# Side-chain replacements in a minibinder against a nucleotidyltransferase domain-containing protein

The target is a nucleotidyltransferase domain-containing protein.

Target sequence: MIRAVWNGVVLAEAERTVSVEGNHYFPPDSLRREYFTDGSTRTLCPWKGVARYYDVTVEGQTYADAAWYYPNPTPLARKIRGYVAFWPGVGIERVETPADVLGSTEHGAATNTPKRSWWRSLLGREA

Starting binder sequence: SEDIEELENLERAMKKYSYELLEDVKKNNGDDPNLERQMHREFRFYSRDFRETLREMREEEARQ

Predicted starting complex, target first:
Amino acid sequence: MIRAVWNGVVLAEAERTVSVEGNHYFPPDSLRREYFTDGSTRTLCPWKGVARYYDVTVEGQTYADAAWYYPNPTPLARKIRGYVAFWPGVGIERVETPADVLGSTEHGAATNTPKRSWWRSLLGREA
Amino acid sequence: SEDIEELENLERAMKKYSYELLEDVKKNNGDDPNLERQMHREFRFYSRDFRETLREMREEEARQ
Repeated sequence: MIRAVWNGVVLAEAERTVSVEGNHYFPPDSLRREYFTDGSTRTLCPWKGVARYYDVTVEGQTYADAAWYYPNPTPLARKIRGYVAFWPGVGIERVETPADVLGSTEHGAATNTPKRSWWRSLLGREA
Repeated sequence: SEDIEELENLERAMKKYSYELLEDVKKNNGDDPNLERQMHREFRFYSRDFRETLREMREEEARQ
């Protein structure tokens, strides 16, 4: 199980996520939607498509644009259609052990610049 | 090599889909100059990354 956690609450929890450019993309049905509100922010990736954003609110505190997804991705990114990734500040945890917060929260769709070549993920390679 | 050809094919696919994506954005969202500017910036970044990576791979191949 992989979890996205912020301010002491689980925002999403799934057995599997899709990893793209160092981000964990959660299935849309794995979200605890009571914490999410549609934002107005849009960003665009030439190979993923137009990202839409959520604000996340927990106990009166709001993290604006804390999560994003691609409702209509290009064919290069169809495997993440509707899947939700999280901006840095949201912790990613694997539940199997007291284990590993993966480093995926350091970069999001609004990273402006994936530092590694995204194409390596598509070819099944990591540099 | 095959890796170089695969990367060239991915660059062509990205160019094709980004053009179609921009057209779809105009249809669905109207003209949005902020999204268009962002698309151009991101496309320039990925194109540069493709060119630099291809150059490095070709130089490595030539040393062999």

All structures and binding effects here are computed, and confirming them would take experiments.

## Candidate 1: Y17I

The starting binder, our initial baseline, has no reliable placement on the target, so its contacts are unknown. Is Y17I, in its first helix, likely to harm binding?

Prediction: No, it is likely neutral. Exchanging the aromatic ring for a branched side chain leaves the placement uncertain, and Y17 stays.

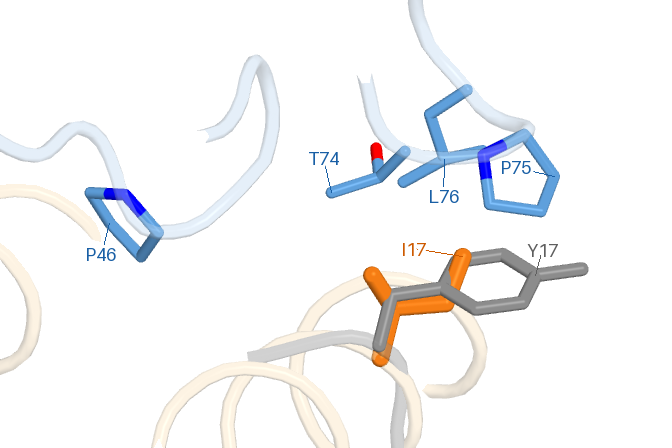
Y17I near target P46, T74, P75 and L76, with the old side chain gray, the new one orange and target residues blue. Here and below, any dashes link polar atoms that lie close in one sampled model; a bond that most other predictions lack is treated as absent in the text.

## Candidate 2: M39V

M39, in the binder's second helix, has no assignable partners. Does binding get worse or better with the shorter side chain of M39V?

Prediction: Worse, most likely. There is still no dependable complex to explain why, though valine's shorter reach or poorer fit to helices could matter.

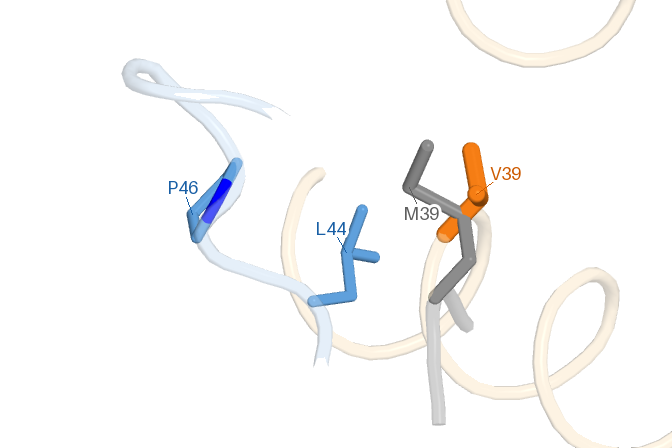
M39V beside target L44 and P46.

## Candidate 3: L21W

The contacts of binder L21, in the first helix, are likewise unresolved. How would the bulkier L21W change the interaction?

Prediction: It would be expected to weaken it. The binder's position remains unclear, offering no structural explanation, and the baseline stands.

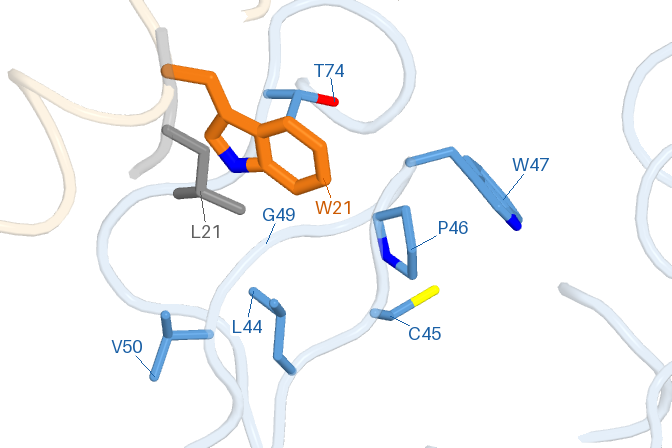
L21W among target L44, P46, G49 and T74.

## Candidate 4: D3E and M39F

D3E lengthens an acidic side chain in the first helix, and M39F puts an aromatic ring in the second. Neither original residue has known contacts. Is binding lower or higher afterward?

Prediction: Much higher, and the modelled binder now has a definite placement. E3 forms a salt bridge with target R120 and lies against R125, while F39 rests on target L44 and P46. Charge pairing and hydrophobic packing may both help, but this comparison cannot separate them. Both replacements enter the baseline.

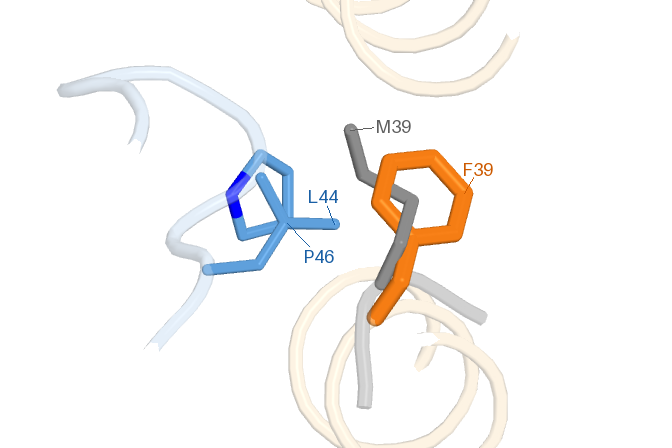
M39F beside target L44 and P46.

## Candidate 5: E3W

Binder E3 pairs with target R120 and touches R125. Does E3W disrupt association with the target?

Prediction: No, computed association is about the same. W3 lies against target L123 and R125, and binder L35 gains contact with target R42. The added packing may offset the lost salt bridge. The baseline keeps E3.

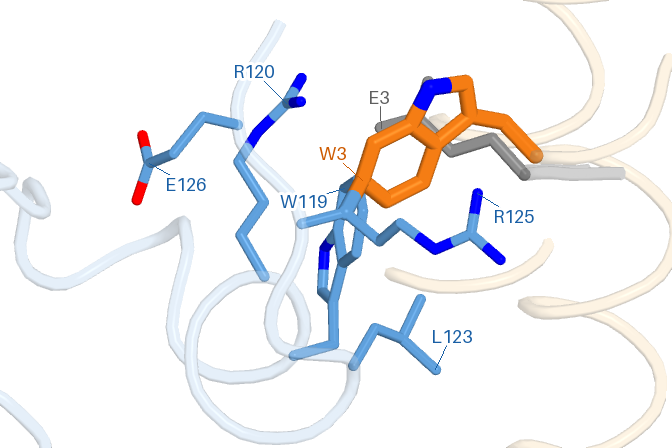
E3W with target W119, R120, L123 and R125.

## Candidate 6: E6Q

In the first helix, binder E6 touches target L123 and forms a salt bridge with R125. Is removing its charge with E6Q likely to be harmful?

Prediction: No, likely neutral. Q6 only grazes target L123, while binder L21 picks up target T74. The salt bridge seems to contribute little, as is common where water competes for the charges. E6 remains.

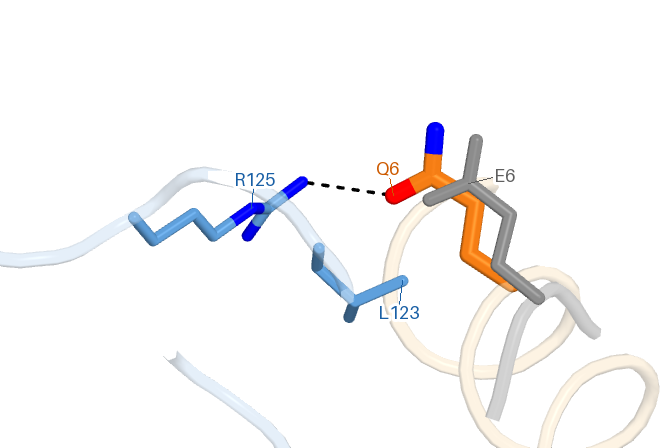
E6Q near target L123 and R125.

## Candidate 7: L21W

In the present baseline, binder L21 nestles against target L44, P46 and G49. Does binding get worse or better with L21W in this setting?

Prediction: Far worse, most likely. The binder can no longer be placed reliably. Tryptophan is probably too bulky for the space leucine occupies against this target loop, and L21 stays.

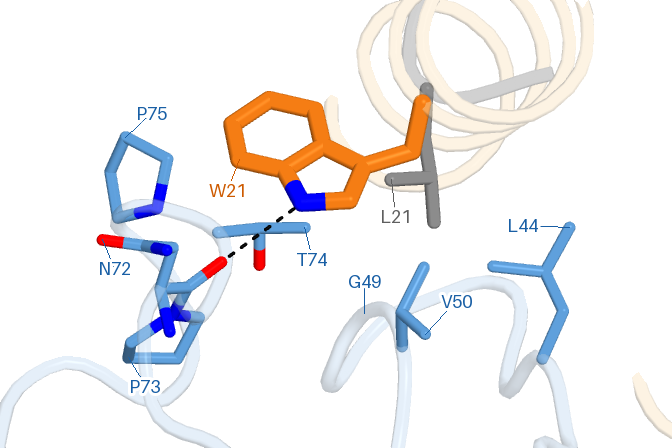
L21W among target L44, G49, V50 and T74.

## Candidate 8: F45R

Binder F45, in the second helix, makes no consistent contact with the target. How would F45R change the interaction?

Prediction: It would be expected to strengthen it greatly. R45 has no consistent partner either, so direct contacts do not explain the result. Elsewhere, binder E3 and E6 gain target W119, and E6 pairs with target R120, while binder L10 and T53 lose target L122 and W119, respectively. A charged side chain may suit this position better than a hydrophobic ring with no target surface to cover. F45R joins the baseline.

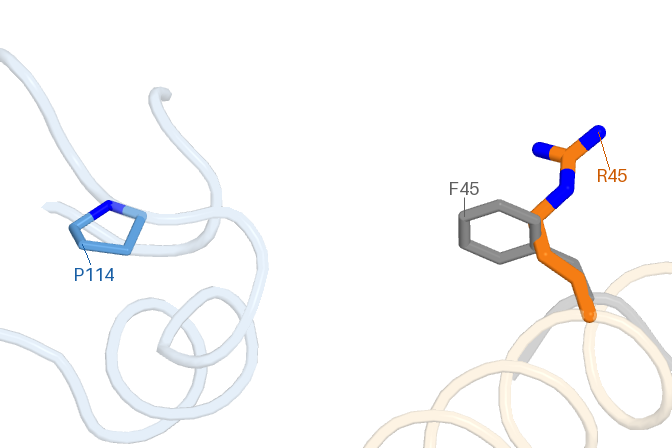
F45R with target P114.

## Candidate 9: L7F and Q38N

Binder L7, in the first helix, rests on target W119. Binder Q38, in the second, touches target T43 and hydrogen-bonds to the L44 backbone. Is binding lower or higher after L7F and Q38N together?

Prediction: Much lower, as modelled. F7 still meets target W119, and N38 keeps the backbone bond but loses target T43. Binder E6 also loses target W119 and R120, and binder L21 loses target T74. The larger ring or the shorter amide could shift the helices, but neither can be blamed alone. Neither is kept.

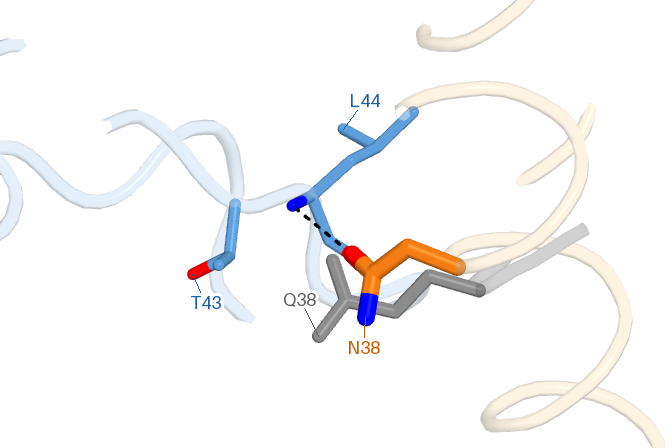
Q38N beside target T43 and L44.

## Candidate 10: M14F

Binder M14, in the first helix, lies against target W47. Does M14F disrupt association?

Prediction: No, computed association improves. F14 retains target W47 and also reaches P46. A flat, rigid ring plausibly covers the neighboring proline and tryptophan better than flexible methionine does. M14F is carried forward.

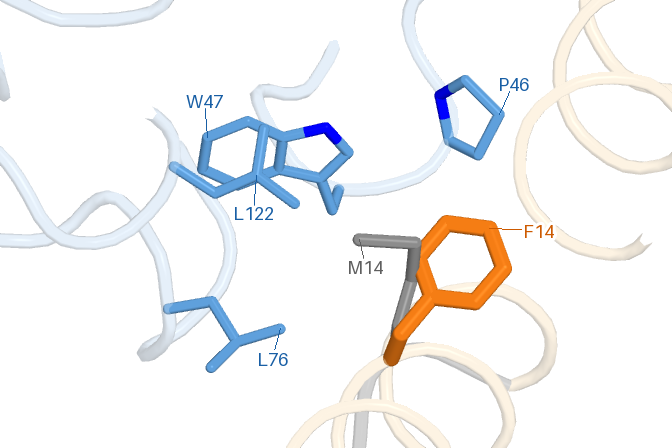
M14F with target P46, W47, L76 and L122.

## Candidate 11: Y46L

From the second helix, binder Y46 hydrogen-bonds to target E21 and W47 and packs against both, along with W118 and L122. Is Y46L likely to harm binding?

Prediction: Yes, it is likely harmful. L46 touches only target P46 and W118, and the first helix trades several contacts, losing the salt bridge from binder E3 to target R120. Leucine has neither tyrosine's hydroxyl nor its broad ring, which probably accounts for the decline. Y46 stays.

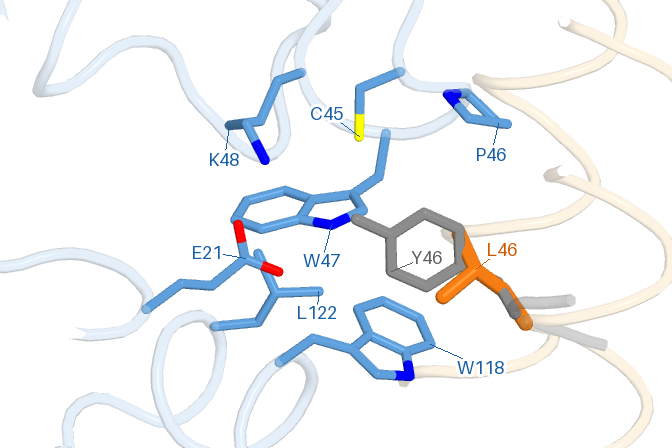
Y46L among target E21, P46, W47, W118 and L122.

## Candidate 12: L21Q

Binder L21 now contacts target L44, P46, G49 and T74. Does binding get worse or better with the polar replacement L21Q?

Prediction: Most likely neither. Q21 hydrogen-bonds to the target backbone at C45, P46 and G49 and still rests against G49 and T74. Binder S18 loses its hydrogen bond to target P46. Glutamine appears slim enough to fit, with its new bonds making up for what is lost. The baseline keeps L21.

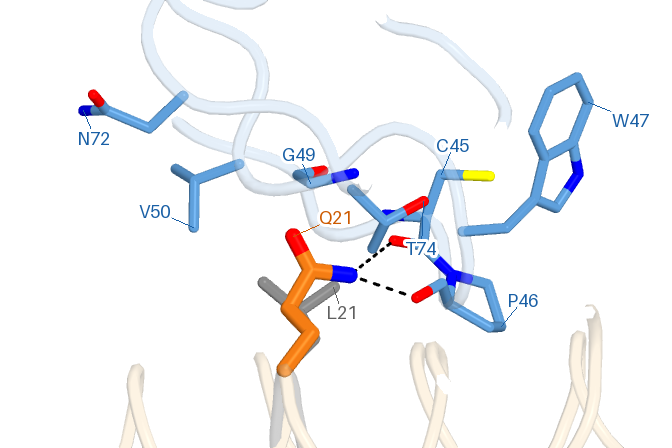
L21Q with target C45, P46, G49 and T74.

## Candidate 13: F50L

Binder F50, in the second helix, sits against target W118. How would F50L change the interaction?

Prediction: It would be expected to weaken it. L50 touches both target W118 and W119, and some packing is added elsewhere, but binder E3 loses target W119 and R120, and binder E6 loses W119 too. The aromatic ring may hold this target helix in a more favorable arrangement, so touching more residues need not help. F50 remains.

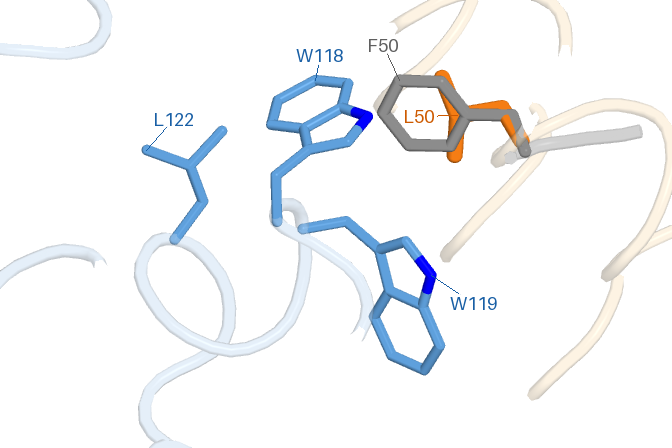
F50L near target W118, W119 and L122.

## Candidate 14: F39M

Binder F39 covers target L44 and P46. Is binding lower or higher after F39M restores the starting residue?

Prediction: Lower, as computed. M39 reaches the same partners, while nearby packing shifts: binder F43 loses target P46, and binder L35 and Y46 gain contacts. This reversal separates position 39 from D3E and suggests that the ring helps in its own right, perhaps by offering a broader, firmer surface. F39 stays.

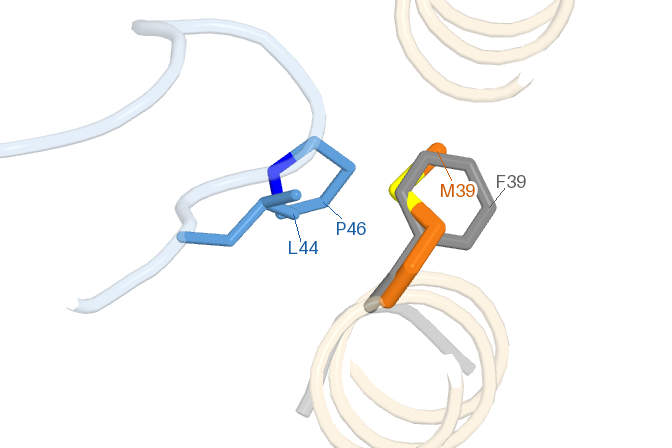
F39M beside target L44 and P46.

## Candidate 15: E42K

Binder E42, in the second helix, leans on target P46. Does the charge reversal E42K disrupt association?

Prediction: No, modelled association is essentially unaffected. K42 keeps that contact and adds a hydrogen bond to the target L44 backbone. The carbon stem of either side chain can lie against proline, which may be why the sign of the charge matters little. The baseline retains E42.

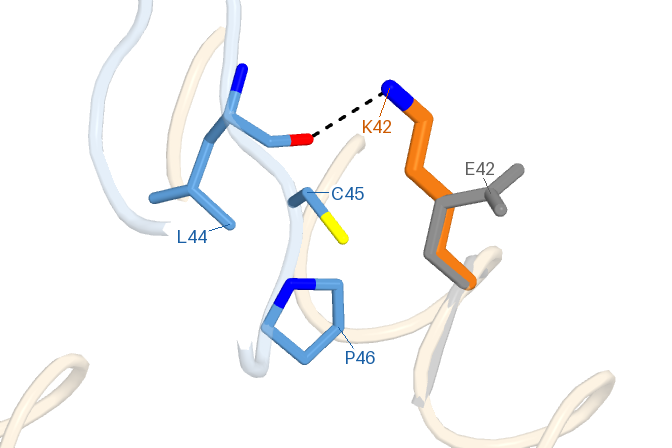
E42K alongside target L44, C45 and P46.

## Candidate 16: R45T

Binder R45 only brushes target E21. Is R45T likely to be harmful to binding?

Prediction: Yes, likely harmful. T45 finds no lasting target partner. Despite some new packing elsewhere, binder E3 and E6 lose the contacts with target W119 and R120 that appeared with F45R. Arginine may therefore act indirectly, through its charge or by supporting the helix better than threonine. R45 is kept.

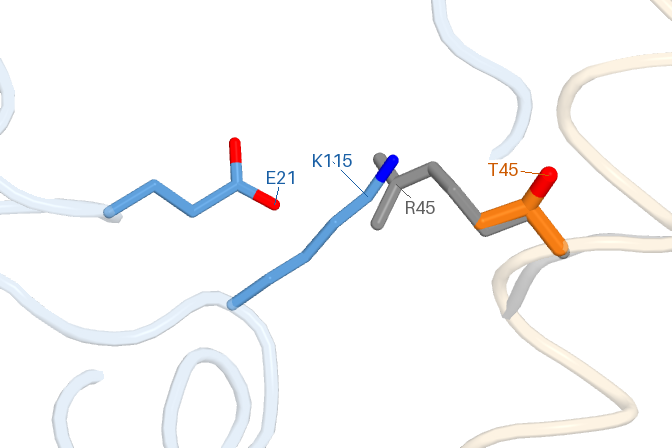
R45T with target E21 and K115.

## Candidate 17: S18A

Binder S18, in the first helix, touches target P46 and hydrogen-bonds to its backbone. Does binding get worse or better with S18A?

Prediction: Most likely neither. A18 keeps the packing without the hydrogen bond, and binder Y46 gains contact with target P46. The hydroxyl seems dispensable, although the baseline keeps S18.

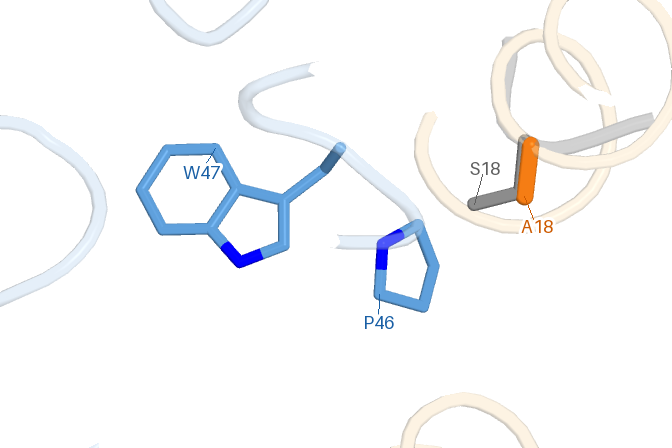
S18A next to target P46 and W47.

## The design with D3E, M14F, M39F and F45R

Candidate 10 is the best design overall, with a confidently modelled interface and far better predicted binding than the start.

Final binder sequence: SEEIEELENLERAFKKYSYELLEDVKKNNGDDPNLERQFHREFRRYSRDFRETLREMREEEARQ

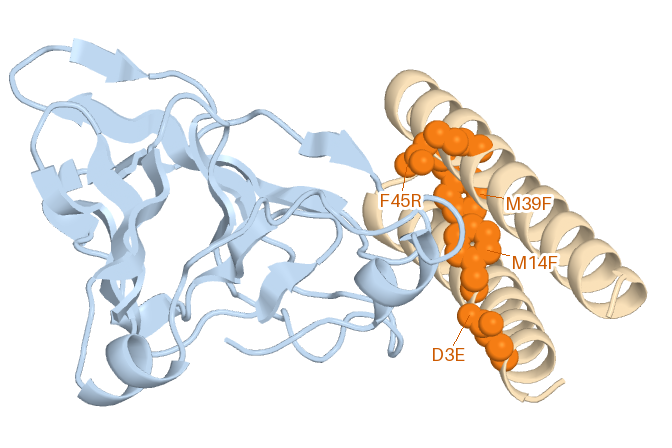
The whole final complex, with the target pale blue, the binder pale orange and side chains that differ from the start as orange spheres.

## What this target wants from a binder

The predictions favor hydrophobic cover for the target loop containing L44, P46 and W47, with phenylalanine preferred to methionine at binder positions 14 and 39. Beside that loop, binder position 21 accepts leucine or glutamine, position 18 serine or alanine, and position 42 either charge.

They also favor aromatic residues against the target helix around W118: phenylalanine at binder position 50, and tyrosine at 46, which additionally hydrogen-bonds to target E21 and W47. Binder E3 and E6 meet target W119 and R120, though each charge appears individually dispensable in the earlier baseline where it is tested. At binder position 45, arginine is preferred to phenylalanine or threonine despite little direct contact.

The predictions argue against tryptophan at binder position 21, valine at 39, leucine at 46 or 50, and L7F combined with Q38N.